# Redesigning a minibinder against a TonB C-terminal domain-containing protein

The target is a TonB C-terminal domain-containing protein from Bacteroidota.

Target sequence: MKKLKAIFILLFVASISLYAQNYDDPQNIDLQYNRDAEYPGGMNKFITDLWNSMSYTQEAIDTRVDGEIIISFDVGIDSIVSGVEIIYGLGFGIDEEVEKVLSKIKFIPALVEGKAVKMNLMLTVPIRVGPKSKLKK

Starting binder: QKYLPKDSPEAKRARVDALLDYFNKNVDKPPTLYNKASWYRFVLDVLARNGASREDIAAEKKRLLELIEAQ

In silico complex, binder last:
């Protein structure tokens, strides 16, 4: 069994090295038909669309919450977000509001060798609440 | 839950600690994308993007290698 463990460790190290080698090669990406899950228009648009859909409690607005929330979720082959987890929350009802808004958003699925696959995304999202923020009714 | 200002060293530490705790509890949730090695690389990338120290990243890398070796 030492031979199998050594093969496993070699594959792990080689996998990390291959990612580092190919990380900055966009032509290689096209040839492999691999793509991470992504938001239409890019991640900046995702953050803007998320912010525009958020409503906040009066307490969050009065506190002027200015923090970062860390979220995990899956993008299915059907573009649907599922499995939302709040890894690091801000409280003040913000965590629940993020989960609600995410459940209505669609992503473009990941591809591996040209086939759609389920992929987990983990994002750190800045949240800044102020006087112009929408109040939750 | 305690709110910490975004730019404080305490908030950064708390986010990294929350990530480390999450990954420790979810080490057996393999990614659906590639394989277990791809999941471990993802873990290290997330830690780096969230400002984990070189020491935190090195410690997590060692832990992931030990998990592979224990199989």
């Amino acid at each position: 069994m030492k031979k199998l463990k050594a093969i496993f460790i070699l594959l792990f190290v080689a996998s990390i090295s291959l990612y580092a080698q190919n990380y900055d090669d966009p032509q290689n990406i096209d040839l492999q038909y691999n793509r991470d899950a992504e938001y239409p228009g890019g991640m900046n648009k995702f953050i803007t669309d998320l912010w525009n859909s958020m409503s906040y409690t009066q307490e969050a607005i009065d506190t002027r919450v200015d923090g970062e929330i860390i979220i995990s979720f899956d993008v299915g082959i059907d573009s649907i977000v599922s499995g939302v987890e709040i890894i690091y929350g801000l409280g003040f009802g913000i965590d629940e509001e993020v989960e609600k808004v995410l459940s209505k958003i669609k992503f473009i699925p990941a591809l591996v060798e040209g086939k759609a696959v389920k992929m987990n995304l983990m994002l750190t999202v800045p949240i800044r609440v102020g006087p112009k923020s929408k109040l939750k009714k | 839950q305690k709110y910490l200002p975004k730019d404080s060293p305490e908030a950064k530490r708390a986010r990294v600690d929350a990530l480390l705790d999450y990954f420790n509890k979810n080490v057996d949730k393999p990614p659906t994308l590639y394989n277990k090695a791809s999941w471990y690389r993802f873990v290290l990338d997330v830690l780096a993007r969230n400002g984990a120290s070189r020491e935190d990243i090195a410690a997590e890398k060692k832990r992931l290698l030990e998990l592979i070796e224990a199989q």

Every structure and binding outcome here is a prediction from modelling, with nothing measured.

## The first helix and the following loop

The first variant combines Ala14 to Gly with Tyr40 to Trp, and the flag is for no predicted change in affinity. Ala14, in the binder's first helix, rests against the target's Tyr88. Glycine only grazes that ring, and the binder shifts. Position 40, in the second helix, has no lasting contact with either side chain. The parent sequence, meaning the best design so far, stays as it is.

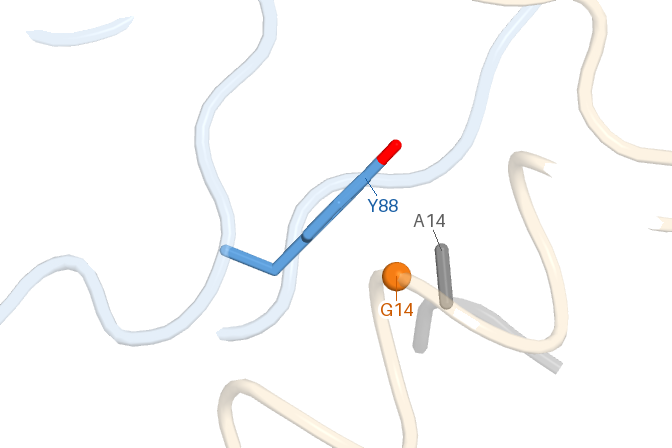
Ala14 to Gly beside the target's Tyr88, with the old side chain gray, the new one orange and target residues blue. Only one of the repeated predictions is pictured each time, with dashes for its possible hydrogen bonds; some don't hold up in repeat predictions, and the text doesn't count them.

I'd call Thr32 to Val neutral for predicted binding. This loop threonine lies against the target's Lys118 and hydrogen-bonds to its backbone. Valine, similar in size but lacking the hydroxyl, leans on the target's Val117 instead. The trade seems even, and Thr32 stays.

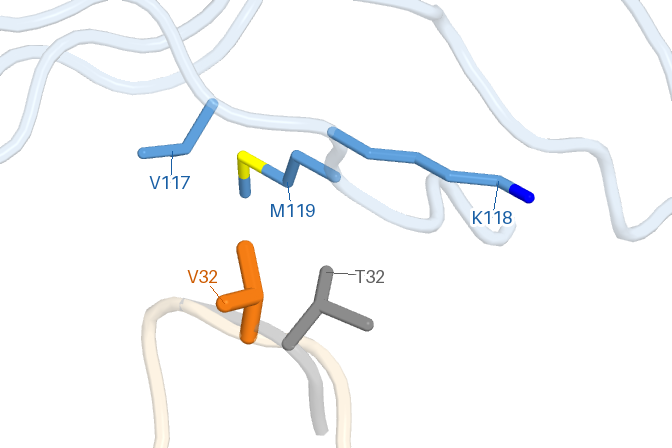
Thr32 to Val near the target's Val117, Lys118 and Met119.

For Leu19 to Glu with Tyr22 to Asn, the predicted effect on binding is strongly unfavorable. In the parent, Leu19 sits against the target's Ile70, while Tyr22 covers Ile87 and Met122 and hydrogen-bonds to Glu85. The variant cannot be placed reliably. Two polar replacements probably suit this greasy patch poorly, though their effects cannot be separated.

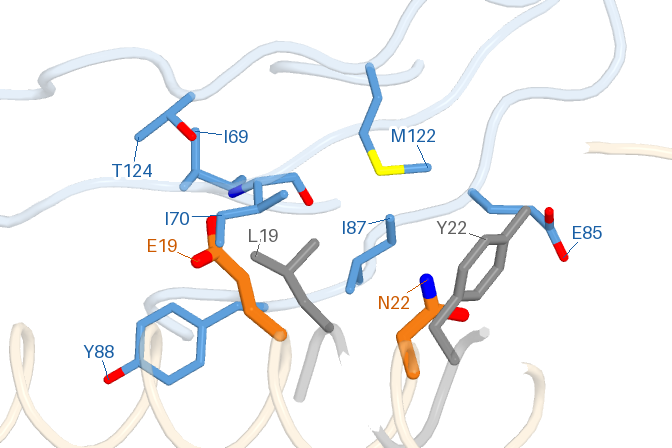
Leu19 to Glu and Tyr22 to Asn, laid onto the parent's pose near the target's Ile70, Glu85, Ile87 and Met122.

Should the binder carry Arg15 to Lys and Leu19 to Arg, its affinity is expected to fall. Arg15 forms a salt bridge with the target's Glu68 and lies along Ile70 and Tyr88. Lysine keeps the charge but loses the flat guanidinium group, while arginine at 19 would bring charge to a hydrophobic contact. Either could hurt, and no dependable pose emerges to tell us which.

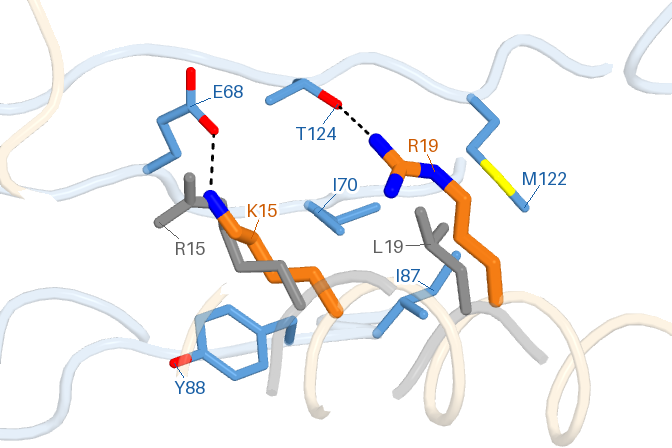
Arg15 to Lys and Leu19 to Arg near the target's Glu68, Ile70 and Tyr88.

## Positions across the three helices

Next comes Arg41 to Lys, and the result is parity with the parent in predicted binding. From the second helix, arginine just brushes the target's Ala20. Lysine has no persistent contact in the shifted pose, so there was apparently little to lose.

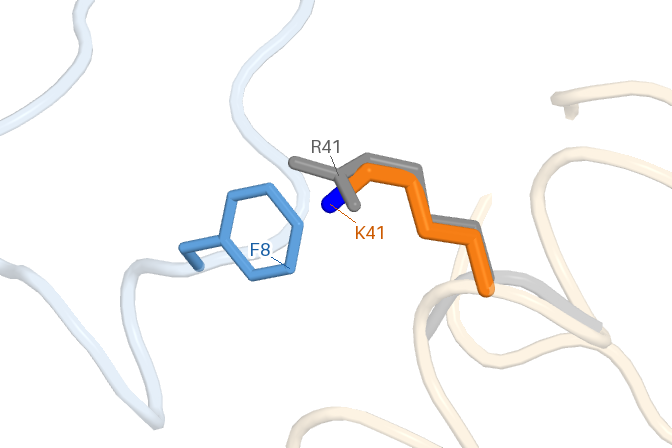
Arg41 to Lys near the target's Phe8, with the old binder laid onto the new pose.

Here Ala14 to Gly returns, paired with Glu69 to Pro, and modelled binding is essentially unaffected. Glycine again loosens the contact with the target's Tyr88, and as the binder moves, its Arg15 stops packing against the target's Glu68. Position 69 has no regular partner before or after. Proline often disrupts helices, but it may be tolerated this near the end of the third.

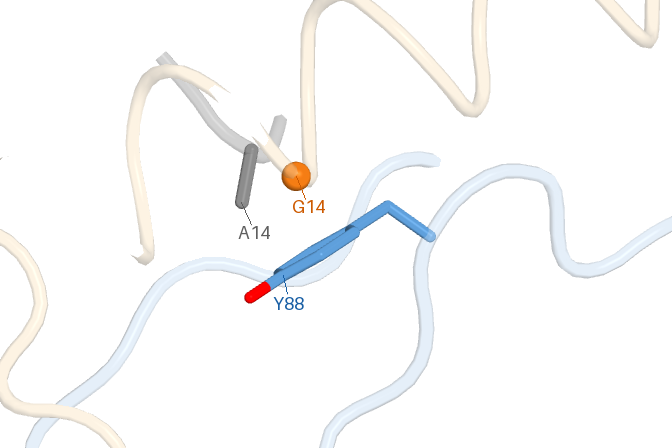
Ala14 to Gly next to the target's Tyr88.

The flag on Glu69 to Asn alone is for little predicted change in affinity. Neither side chain holds on to the target. The pose adjusts and the binder's Pro31 meets the target's Asn120, with no evident benefit.

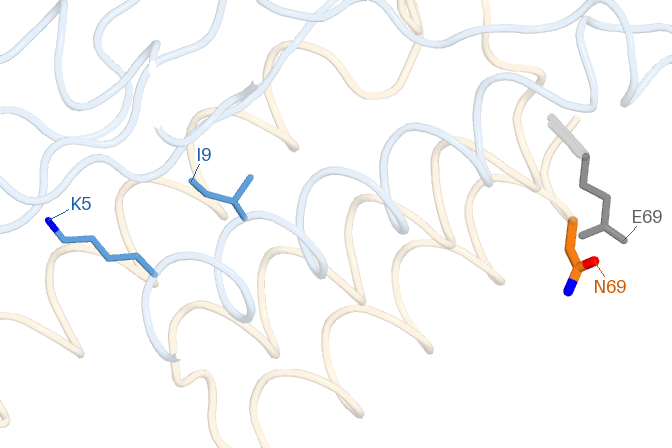
Glu69 to Asn with the target's Lys5 and Ile9.

I'd call Ser38 to Trp a draw for predicted binding. Tryptophan offers far more surface than serine, yet neither finds a stable partner from this spot in the second helix, although the binder shifts. The parent is still the starting sequence.

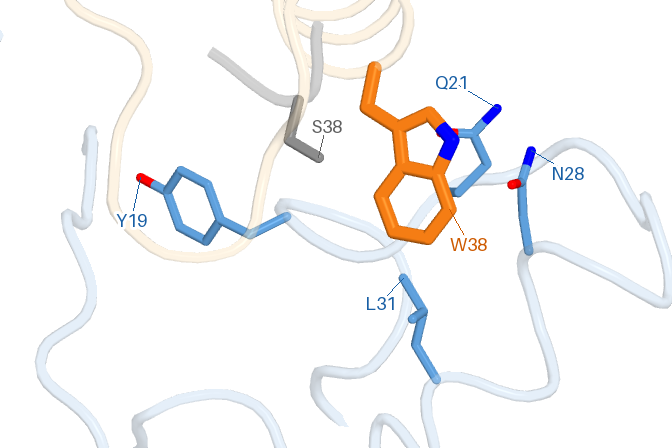
Ser38 to Trp with the target's Tyr19, Gln21, Asn28 and Leu31.

The predicted effect of Ala18 to Leu on binding is unfavorable. Ala18, in the first helix, tucks against the target's Ile87 and Tyr88, and the leucine variant has no trustworthy pose. Both residues are hydrophobic and helix-friendly, so the likely problem is size: a methyl group fits where a branched chain may not.

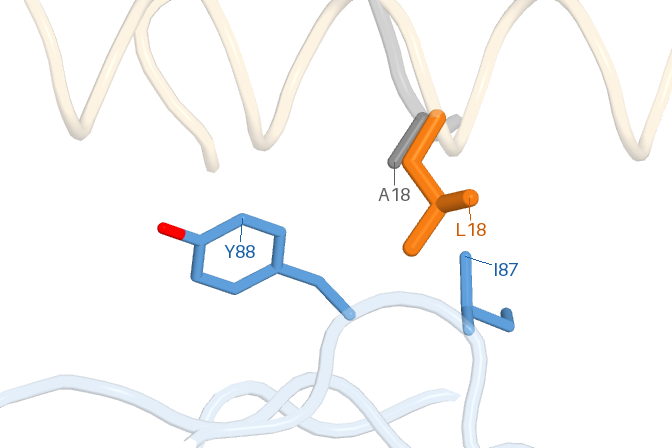
Ala18 to Leu, laid onto the parent's pose beside the target's Ile87 and Tyr88.

## The start of the second helix

Should the binder carry Tyr34 to Leu and Asn35 to Ala, its affinity is predicted to rise sharply. The direct contacts are faint. Tyr34 skims the target's Tyr19 and Asp36, whereas leucine skims its Asn34 and Asp36. Asn35 has no steady partner, and alanine only just reaches the target's Met119.

More happens elsewhere as the binder resettles. Its Trp39 now packs against and hydrogen-bonds to the target's Asn120, and its Leu19 gains the contact with the target's Met122 that Phe23 loses. This new seating may explain the gain, though neither replacement can be credited alone. Both enter the parent sequence.

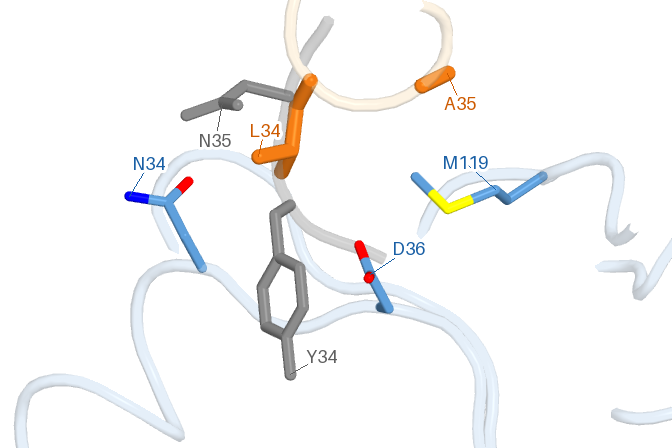
Tyr34 to Leu and Asn35 to Ala near the target's Asn34, Asp36 and Met119, with the old binder laid onto the new pose.

With Ala37 to Ile, the result is a gain over the new parent in predicted binding. Neither residue keeps a contact with the target from this second-helix position, so the contacts leave the improvement unexplained. Ile37 is carried forward.

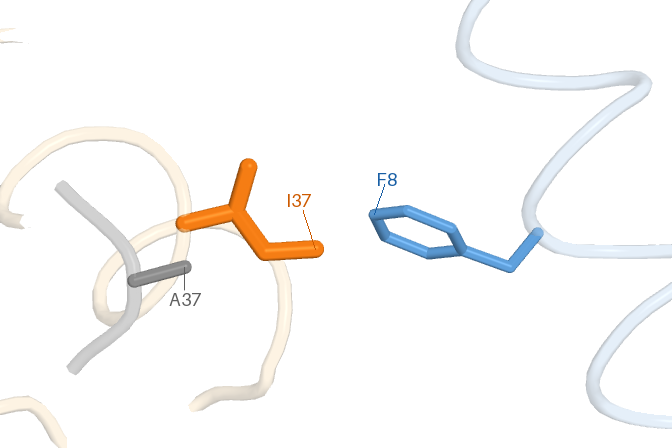
Ala37 to Ile with the target's Phe8.

## Around the target's strands and beyond

Here Leu19 to Tyr comes with Lys29 to Leu, and predicted binding is greatly diminished. Leu19 now nestles among the target's Ile70, Ile87 and Met122, while Lys29 reaches from a loop to form a salt bridge with the target's Glu85. Tyrosine may be too bulky and polar for the first site, and leucine cannot pair charges at the second. Without a reliable pose, both remain suspects.

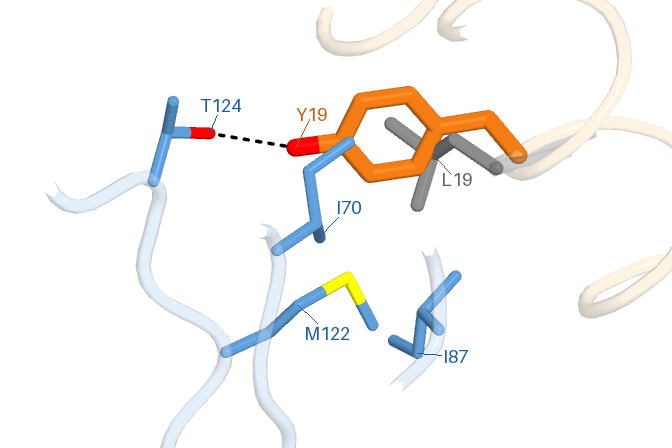
Leu19 to Tyr among the target's Ile70, Ile87, Met122 and Thr124.

The flag on Pro31 to Glu with Glu69 to Ala is for a large predicted loss of affinity. Pro31 lightly touches the target's Lys118 and Asn120; glutamate keeps neither contact, and position 69 remains unengaged. The binder moves, separating its Leu19, Tyr22 and Phe42 from the target's Met122, Ser72 and Ile70, respectively. Its Phe23 and Val46 meet Met122 and its Asn50 hydrogen-bonds to the target's Thr124, apparently without compensating. Proline may have been shaping the loop, but its replacement is not tested alone.

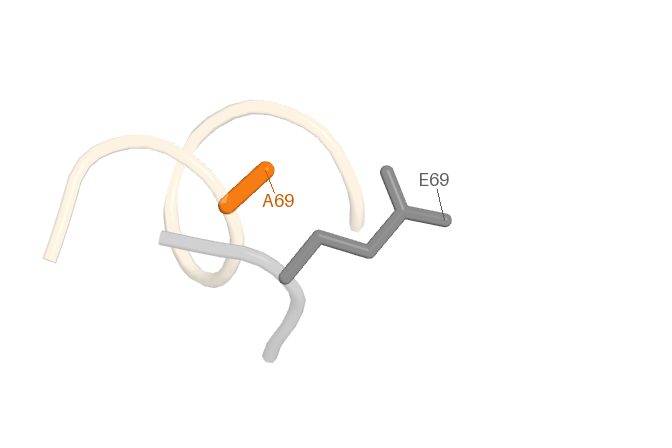
Glu69 to Ala, with the old binder laid onto the new pose and no target residue near enough to draw.

I'd call Val46 to Met with Glu69 to Gln a setback for predicted binding. In the second helix, Val46 hardly reaches the target's Ile70 and Thr124, while the longer methionine presses against both. Gln69 has no lasting partner. In the shifted pose, the binder's Lys6 gains a salt bridge with the target's Asp66, but Arg15 loses its packing against the target's Glu68, and Leu19 parts from the target's Ile87. The added bulk may be nudging the first helix out of place.

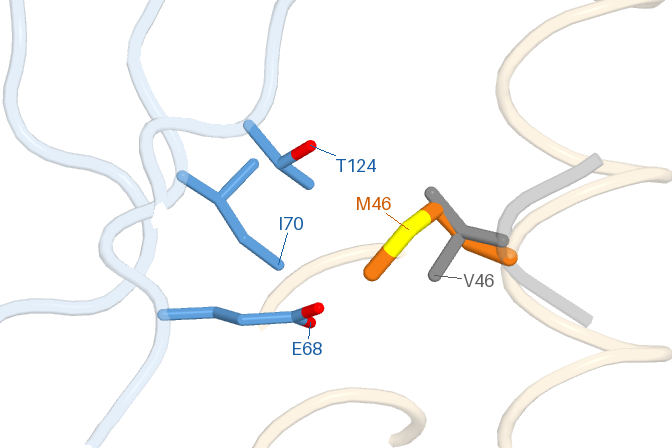
Val46 to Met near the target's Glu68, Ile70 and Thr124.

The predicted effect of Ala59 to Lys on binding is negligible. Neither residue engages the target from this third-helix site, so the added charge presumably faces solvent. Ala59 stays.

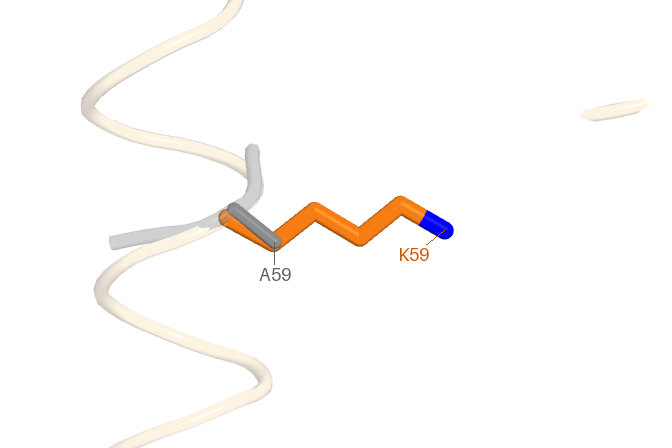
Ala59 to Lys, with no target residue close enough to show.

Should the binder carry Ala14 to Asn and Lys29 to Pro, its affinity is expected to drop steeply. Asparagine still rests on the target's Tyr88, but proline gives up the salt bridge to the target's Glu85 and restricts the loop's backbone. The binder shifts, and its Gln1 packs against the target's Gly91 and Phe92, hydrogen-bonding to the latter's backbone. Meanwhile Leu19 leaves the target's Met122, Tyr22 leaves its Ser72, and Trp39 no longer packs against its Asn120. Both variants lacking Lys29 fare much worse, which suggests it matters, though each has a second replacement.

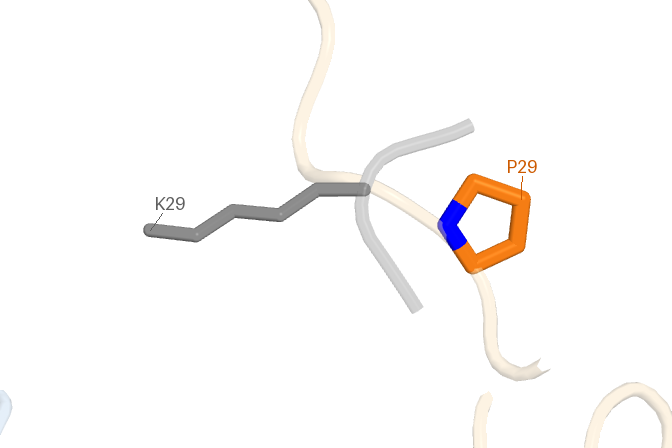
Lys29 to Pro, with the old binder laid onto the new pose and no target residue within drawing range.

## What the target asks of a binder

The best design carries Tyr34 to Leu, Asn35 to Ala and Ala37 to Ile. It has a confidently modelled interface and is predicted to bind far better than the start.

Final binder: QKYLPKDSPEAKRARVDALLDYFNKNVDKPPTLLAKISWYRFVLDVLARNGASREDIAAEKKRLLELIEAQ

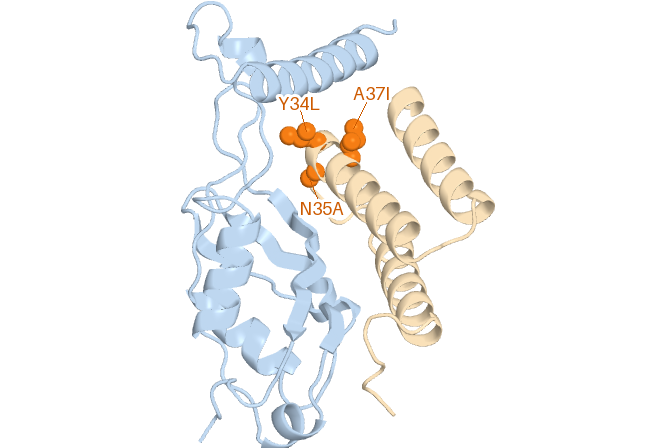
The final complex, with the target pale blue, the binder pale orange and the changed side chains as orange spheres.

The predictions favor hydrophobic cover for the target's Ile70, Ile87, Tyr88 and Met122. The binder supplies it with a small Ala18, an aliphatic Leu19 and the rings of Tyr22, Trp39 and Phe42. Around that center, the binder's Arg15 pairs with the target's Glu68, Tyr22 and Lys29 engage Glu85, and Trp39 hydrogen-bonds to the backbone of Asn120. At one edge, the binder's Tyr3 and Lys6 hydrogen-bond to the backbone of the target's Asp66, and farther off its Ile68 rests on the target's Phe8.

The models also favor Leu34 and Ala35 together, plus Ile37, although these scarcely touch the target. They argue against extra bulk at binder position 18 and, less certainly because the replacements come in pairs, against bulk at 46, charged or larger residues at 19, and giving up Arg15, Tyr22, Lys29 or Pro31. Above all, they favor keeping the first helix seated on the target's hydrophobic strands, even over making new contacts elsewhere.